Nanobody variants against a CarD-like protein

The target is a CarD-like/TRCF RNAP-interacting domain-containing protein from Coriobacteriia: MYEVGQYIVHPGQGVCKVEEIVSDPVQVYMLMPVGGRHPMRISFPVASEGRLRPVLSRSEARQLIGEYDEMALEDFSCNSSALEEEHYKNEMRRGTCRDSVRIAKTFRKRIDDVRACNKKPPVVYERILKQARERSLAELAVALDVTPDDVSVMFRREMGEAEEN

The starting nanobody, numbered sequentially rather than by an antibody scheme, is: QVQLQESGGGLVQPGSSLRLSCAASGFTFELYPMAWVRQAPGKGPEWVSSISAFTGKKWYATSVKGRFSISRDNPSKTLYLQMNSLRPEDSAVYYCARQTGGVESVEADYRGQGTQVTVSS

Computed backbone of the complex, before any changes:
């Protein structure tokens, strides 16, 4: 059972803080989503807490960011944009922070590849990237007690080869 | 109350070496990428070197590559710049920076007051 003040990840809303536990008539968590412009408290049954997960530890967050450069891309694609988007939305909802980071890396590359061919990237690529990026940066920011912009800088600095000379 | 305090500058002859230090306080140093930026009189700031927080990746401006070496010691919250084979064109105020832009960017949310390096025969 999660505690008041703990951060958890809701499948649809992403990172939330447990603000209160109330029981009348059923026991529920009162969750406050982290980030967003106009967050609204969410009532979530304690009986369904198996759908929630804790936020990454600090050491897990550091490891994920340090491994980003070597992270393999997701290779699922499909002729239907709707089916492809649904696949990645479901992966984000059910998956870990690492899954969201991998999706963001994948769609950054796809968008860059399309632009390198002097073409406009599909709107669905931009939408998937935005969702994956927002979700992963928010969780990592909470895990490290920093801002999402700080996390974005961390990822950019962990890319590429180190120079010793 | 983020503070960055540079030290180790001075007046030296061409070909000499200097080691700059930057003491950091008021933030969790080990989480942030750091950079050295320099500014010569009458010129804009110039990026010198960057180091990542987690894997220790390092980058150098072409003008200093092979002569300068950046490093960090997270337990002591200290950033270093070893400068070898110094040239007169390396003369500048050197700043320690908590970098916010791209790798070669002079953009930073915090910067120290700088330490003067003068290379003169």
């Amino acid at each position: 059972m999660y505690e008041v003040g703990q951060y958890i990840v809701h499948p649809g809303q992403g990172v939330c803080k447990v603000e209160e536990i109330v029981s009348d008539p059923v026991q529920v968590y009162m969750l406050m989503p982290v980030g967003g412009r106009h967050p609204m408290r969410i009532s979530f049954p304690v009986a369904s807490e198996g759908r929630l997960r804790p936020v990454l530890s600090r050491s897990e967050a550091r490891q994920l960011i340090g491994e980003y450069d070597e992270m393999a891309l997701e290779d699922f694609s499909c002729n239907s944009s709707a089916l492809e988007e649904e696949h990645y939305k479901n992966e984000m909802r059910r998956g870990t922070c690492r899954d969201s980071v991998r999706i963001a890396k994948t769609f950054r590359k796809r968008i860059d590849d399309v632009r390198a061919c002097n073409k406009k990237p599909p709107v669905v690529y931009e939408r998937i990237l935005k969702q994956a990026r927002e979700r992963s940066l928010a969780e990592l920011a909470v895990a490290l007690d920093v801002t999402p912009d700080d996390v974005s800088v961390m990822f950019r600095r962990e890319m590429g080869e180190a120079e010793e000379n | 109350q983020v503070q960055l305090q540079e030290s180790g500058g001075g007046l030296v002859q061409p070909g000499s070496s200097l080691r700059l230090s930057c003491a950091a306080s008021g933030f969790t140093f080990e989480l942030y990428p750091m950079a050295w930026v320099r500014q010569a009189p009458g010129k804009g700031p110039e990026w010198v070197s960057s180091i990542s927080a987690f894997t220790g990746k390092k980058w150098y401006a072409t003008s200093v590559k092979g002569r300068f070496s950046i490093s960090r010691d997270n337990p002591s919250k200290t950033l270093y710049l070893q400068m070898n084979s110094l040239r007169p064109e390396d003369s500048a105020v050197y700043y320690c920076a908590r970098q916010t832009g791209g790798v070669e960017s002079v953009e930073a949310d915090y910067r120290g007051q700088g330490t003067q390096v003068t290379v003169s025969s």

All structures and shifts in binding described here are computed predictions, and none has been checked by experiment.

What does K57R do in the binder's CDR2? In the starting design, which serves as the first template, K57 forms a salt bridge with target D69, hydrogen-bonds to the backbone of E158 and G160, and rests against E158 and A162.

Prediction: The variant scores below the template, so K57 stays. The model cannot place it reliably on the target. Arginine keeps the positive charge, so its broader, flatter tip may be a poorer fit here.

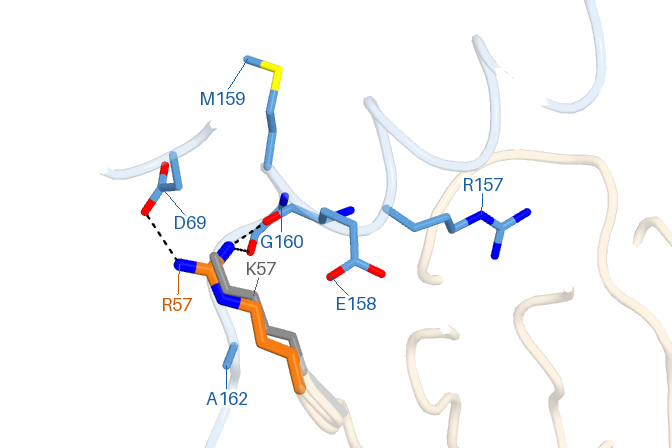
K57R near target D69, R157, E158, M159, G160 and A162, with the old side chain gray, the new one orange and target residues blue. In every panel, a dashed line is a polar contact in that particular model; some don't hold up in repeat predictions, and the text doesn't count them.

How does E30D in CDR1 fare? Binder E30 only grazes target R58 and R62.

Prediction: This variant is predicted to bind far more tightly and becomes the template. D30 forms salt bridges with both arginines, lies against R62 and hydrogen-bonds to it through the backbone. The shorter side chain probably places the same negative charge where both can reach it.

The binder also shifts. Its L31 meets target M154, its A53 backbone bonds to R62, and its V103 settles against G160. Meanwhile, binder Y32 leaves target D150, and binder S52 no longer leans on R157.

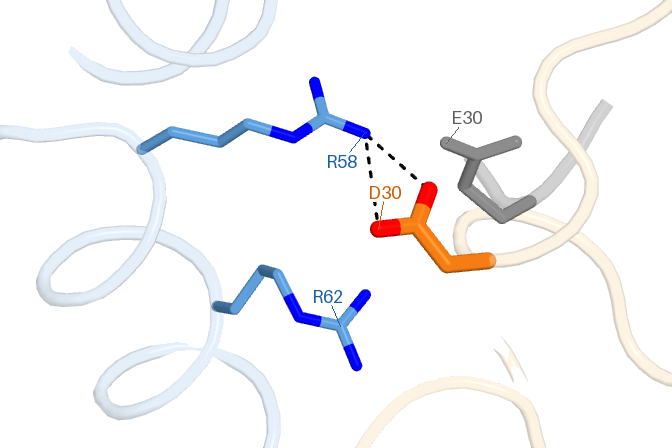
E30D beside target R58 and R62.

What follows from Q99M in CDR3? In the new template, Q99 makes only glancing contact with target R157.

Prediction: The variant is less likely to bind, by the model, and Q99 is kept. Methionine also just brushes R157, while hydrogen bonds to target E158 are lost from binder S52 and the backbones of F54 and T55. The cost may therefore be indirect, through the seating of CDR2.

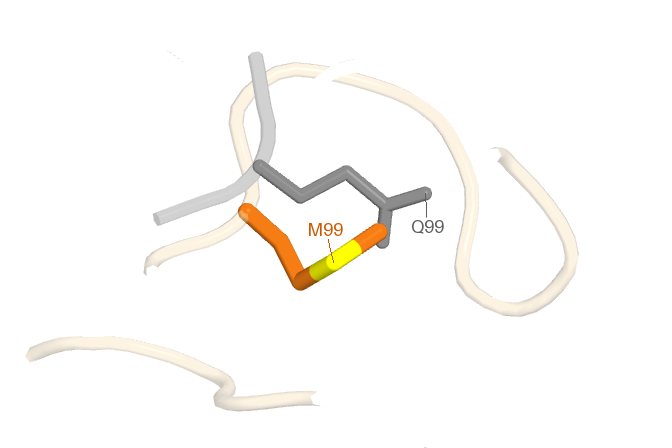
Q99M, with no target residue near enough to be drawn.

What happens with S52L/V103P? S52 in CDR2 touches and hydrogen-bonds to target E158, while V103 in CDR3 lies against target G160 and shares a backbone hydrogen bond with it.

Prediction: The pair scores above the template, and both changes are carried forward. L52 still touches E158 and P103 still touches G160, but neither keeps the hydrogen bond, and binder T55 stops packing against E158. Leucine may offer more nonpolar surface and proline may stiffen CDR3, though neither can be credited separately.

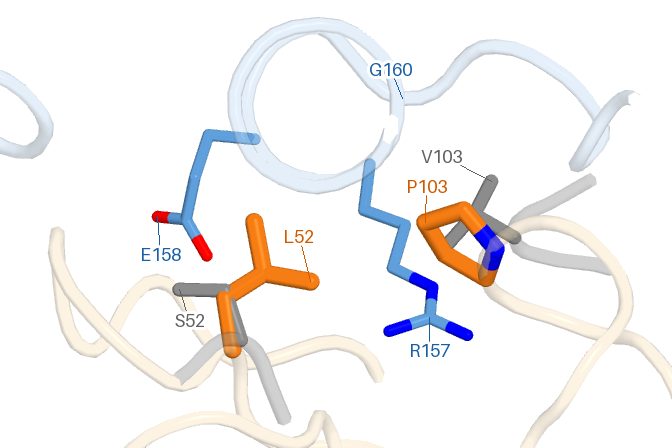
S52L/V103P with target R157, E158 and G160.

How does D30Y/P33G in CDR1 compare? Binder D30 pairs with target R58 and R62, and P33 rests on target R157.

Prediction: The variant is predicted to bind far more weakly, and the template stands. No dependable bound arrangement emerges. Tyrosine removes the charge facing the arginines, and glycine probably loosens the loop; either or both could be responsible.

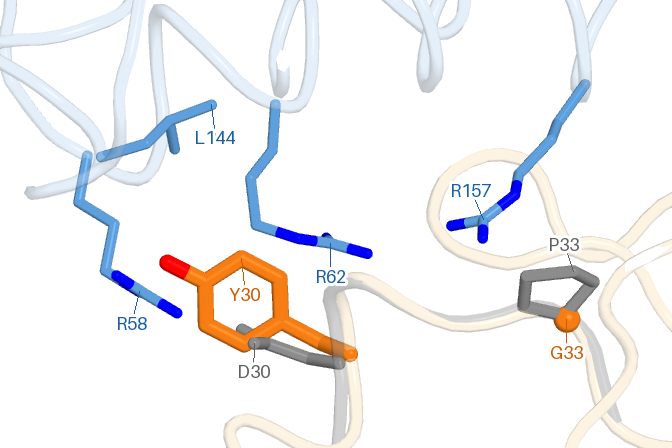
D30Y/P33G laid onto the template's pose, with target R58, R62, L144 and R157.

What is the effect of L31I in CDR1? The binder's leucine sits against target M154.

Prediction: This change scores below the template and is dropped. Isoleucine also reaches M154, so the contacts do not explain the difference. Branching closer to the backbone may suit this spot less well.

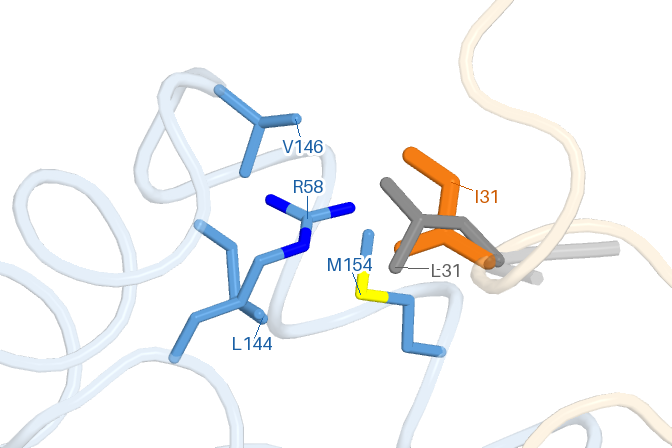
L31I among target R58, L144, V146 and M154.

And L31Y? Here an aromatic ring bearing a hydroxyl replaces the leucine that touches target M154.

Prediction: By the model, this variant is far less likely to bind, so L31 remains. The binder moves, and Y31 lies against target V34 and P148 instead. Together with L31I, this suggests that the space by M154 is sensitive to both size and shape.

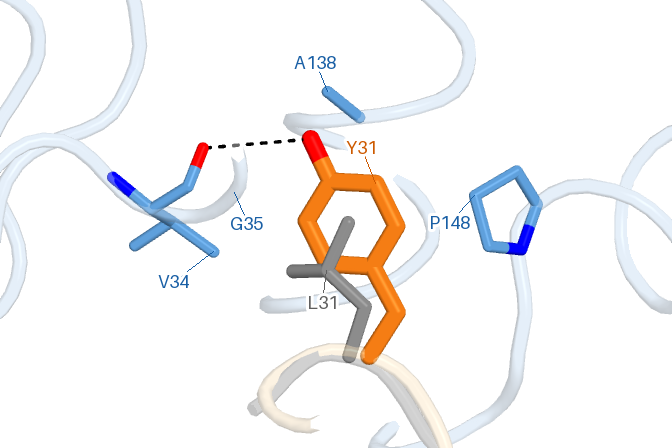
L31Y with the old binder laid onto the new pose, showing target V34, G35, A138 and P148.

Does T28N in CDR1 make a difference? Binder T28 only skims target R58.

Prediction: The variant scores about level with the template, which keeps T28. Asparagine makes similarly faint contact with R58, so exchanging these small polar residues at the rim of the interface seems to matter little.

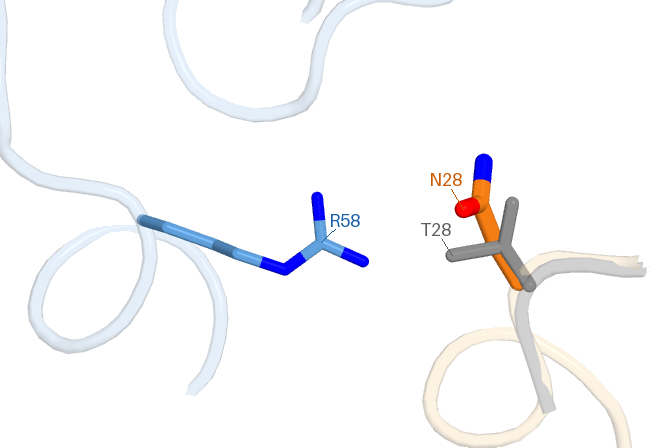
T28N next to target R58.

What does T55I do in CDR2? Binder T55 sits against target G66 and hydrogen-bonds to E158 through both its side chain and its backbone.

Prediction: With isoleucine, the nanobody is predicted to bind more weakly, and the change is set aside. I55 keeps the G66 contact but makes no hydrogen bond to E158. The likely cause is the loss of the hydroxyl, a good partner for a carboxylate.

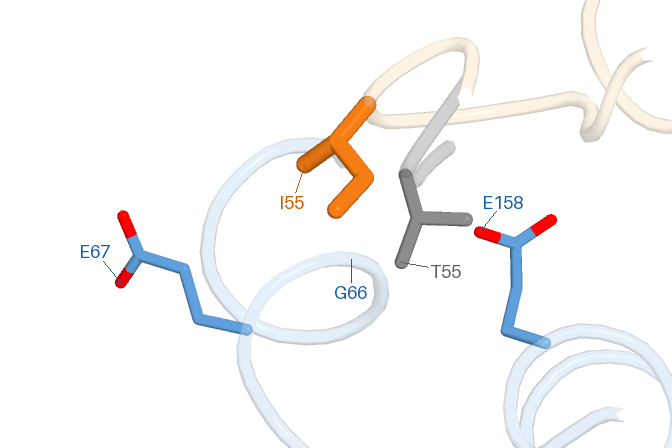
T55I with target G66, E67 and E158.

How does the model treat Y32D in CDR1? In the template, Y32 has only marginal contact with target R157.

Prediction: The variant scores far below the template, and Y32 is retained. Its position on the target is uncertain, and the faint original contact does not explain so large a drop. The ring may support the shape of CDR1 in a way that a small, charged residue cannot.

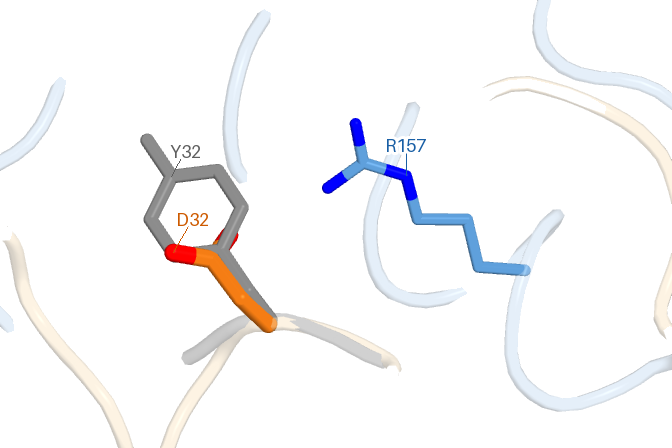
Y32D laid onto the template's pose, beside target R157.

What comes of F54T in CDR2? Binder F54 nestles among target R62, I65, M154 and E158, and its backbone hydrogen-bonds to E158.

Prediction: Threonine makes the nanobody far less likely to bind, by the model, so F54 stays. No trustworthy placement is found. A small polar side chain probably cannot fill the space between helices that the phenyl ring occupies.

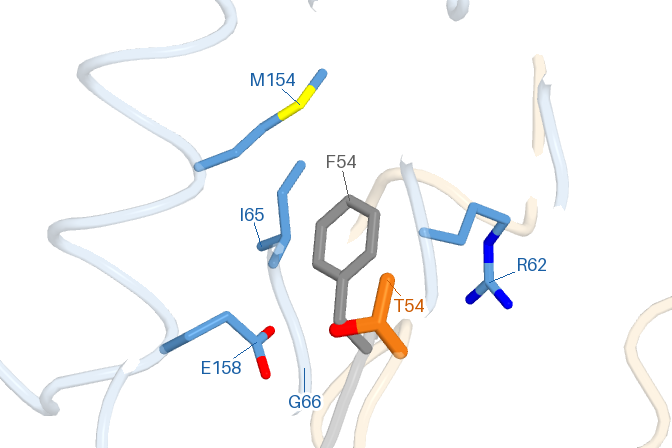
F54T laid onto the template's pose, with target R62, I65, G66, M154 and E158.

What about T55S in CDR2? This removes a methyl group from the threonine that touches target G66 and hydrogen-bonds to E158.

Prediction: The variant is predicted to bind more tightly and takes over as the template. S55 keeps the G66 contact and the side-chain and backbone bonds to E158, so the contacts alone do not explain the gain. Without the methyl, the hydroxyl may fit more comfortably beside the helix.

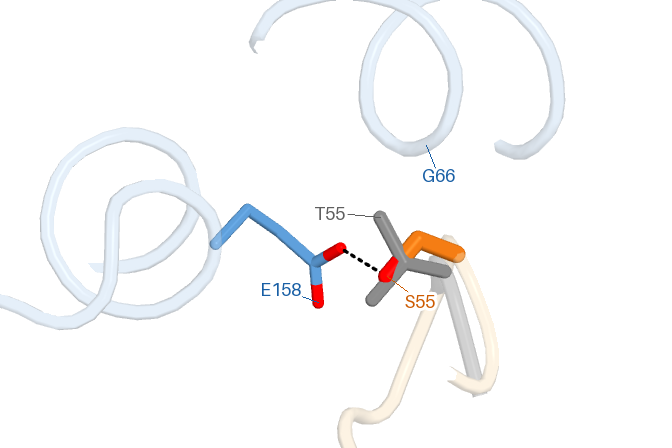
T55S beside target G66 and E158.

Where does S55G rank? The template's serine lies on target G66 and bonds to E158 through its hydroxyl and backbone.

Prediction: Glycine scores far below serine, and S55 is kept. The backbone bond to E158 survives, but the side-chain bond and the G66 contact disappear, as does the bond from binder A53's backbone to E158. Taken together, the variants here suggest that small size helps when the hydroxyl is preserved.

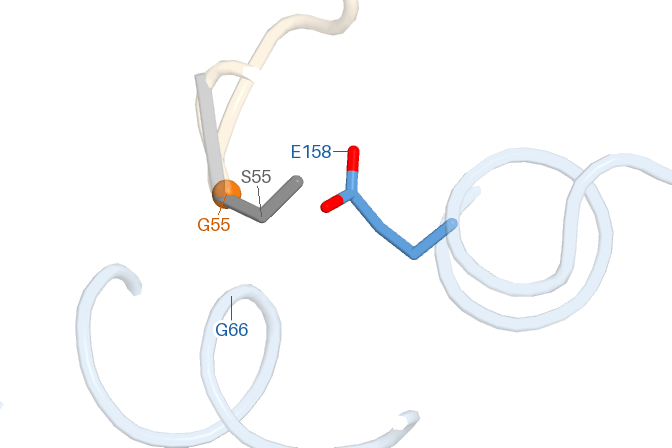
S55G beside target G66 and E158.

What does P33W do in CDR1? The binder's proline lies against target R157.

Prediction: This variant is predicted to bind more weakly, leaving the template unchanged. W33 touches both R157 and G160, and the backbone of binder T100 gains a hydrogen bond to R157. The added contacts do not account for the result; proline's restraint on the loop may be worth more.

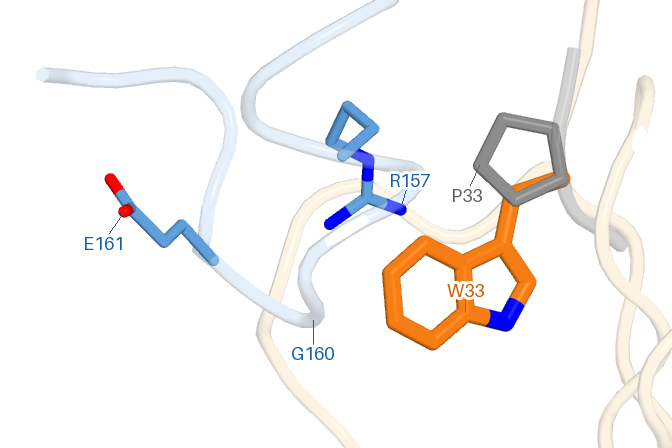
P33W with target R157, G160 and E161.

How does L31I/F54L fare across CDR1 and CDR2? Both original residues touch target M154, and F54 also contacts R62, I65 and E158.

Prediction: The pair scores far below the template and is not adopted. Both positions keep their partners, and I31 adds a backbone bond to target R157, while binder A53 loses its backbone bond to E158. Because L31I alone costs less, F54L probably adds to the penalty, at least in this pairing. Leucine may fill the site less completely than a ring.

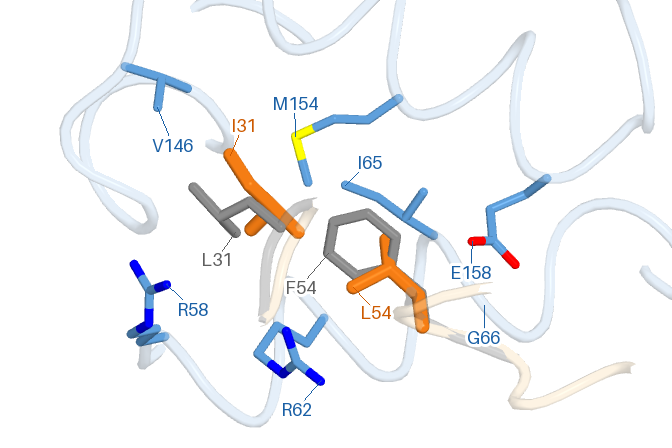
L31I/F54L with target R58, R62, I65, G66, V146, M154 and E158.

The best design overall carries E30D/S52L/T55S/V103P. Its interface is modelled with confidence, and it is predicted to bind far more tightly than the start. Its sequence is: QVQLQESGGGLVQPGSSLRLSCAASGFTFDLYPMAWVRQAPGKGPEWVSSILAFSGKKWYATSVKGRFSISRDNPSKTLYLQMNSLRPEDSAVYYCARQTGGPESVEADYRGQGTQVTVSS

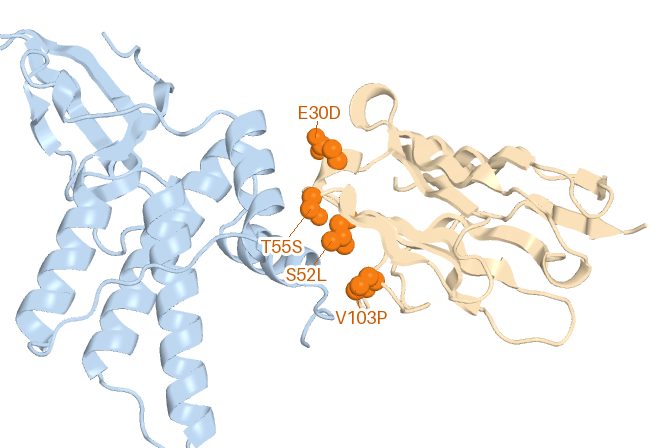
The whole final complex, with the target pale blue, the binder pale orange and side chains that differ from the start as orange spheres.

Against this target, the predictions favor a binder that combines close nonpolar packing with well-placed charges. Binder position 30 calls for a short acidic side chain facing target R58 and R62. Position 54 suits a phenyl ring among R62, I65, M154 and E158, with leucine at 31 also covering M154. Position 55 does best with serine, which fits against target G66 and joins the CDR2 backbone in hydrogen-bonding to E158. Lysine at 57 pairs with target D69, and binder L52 and P103, favored as a pair, rest on E158 and G160.

The predictions argue against losing the hydroxyl at binder position 55, shrinking F54, reshaping or enlarging L31, and exchanging K57 for arginine. They also favor keeping binder Y32, P33 and Q99, even though Y32 and Q99 hardly reach the target and a bulkier residue at 33 touches more of it.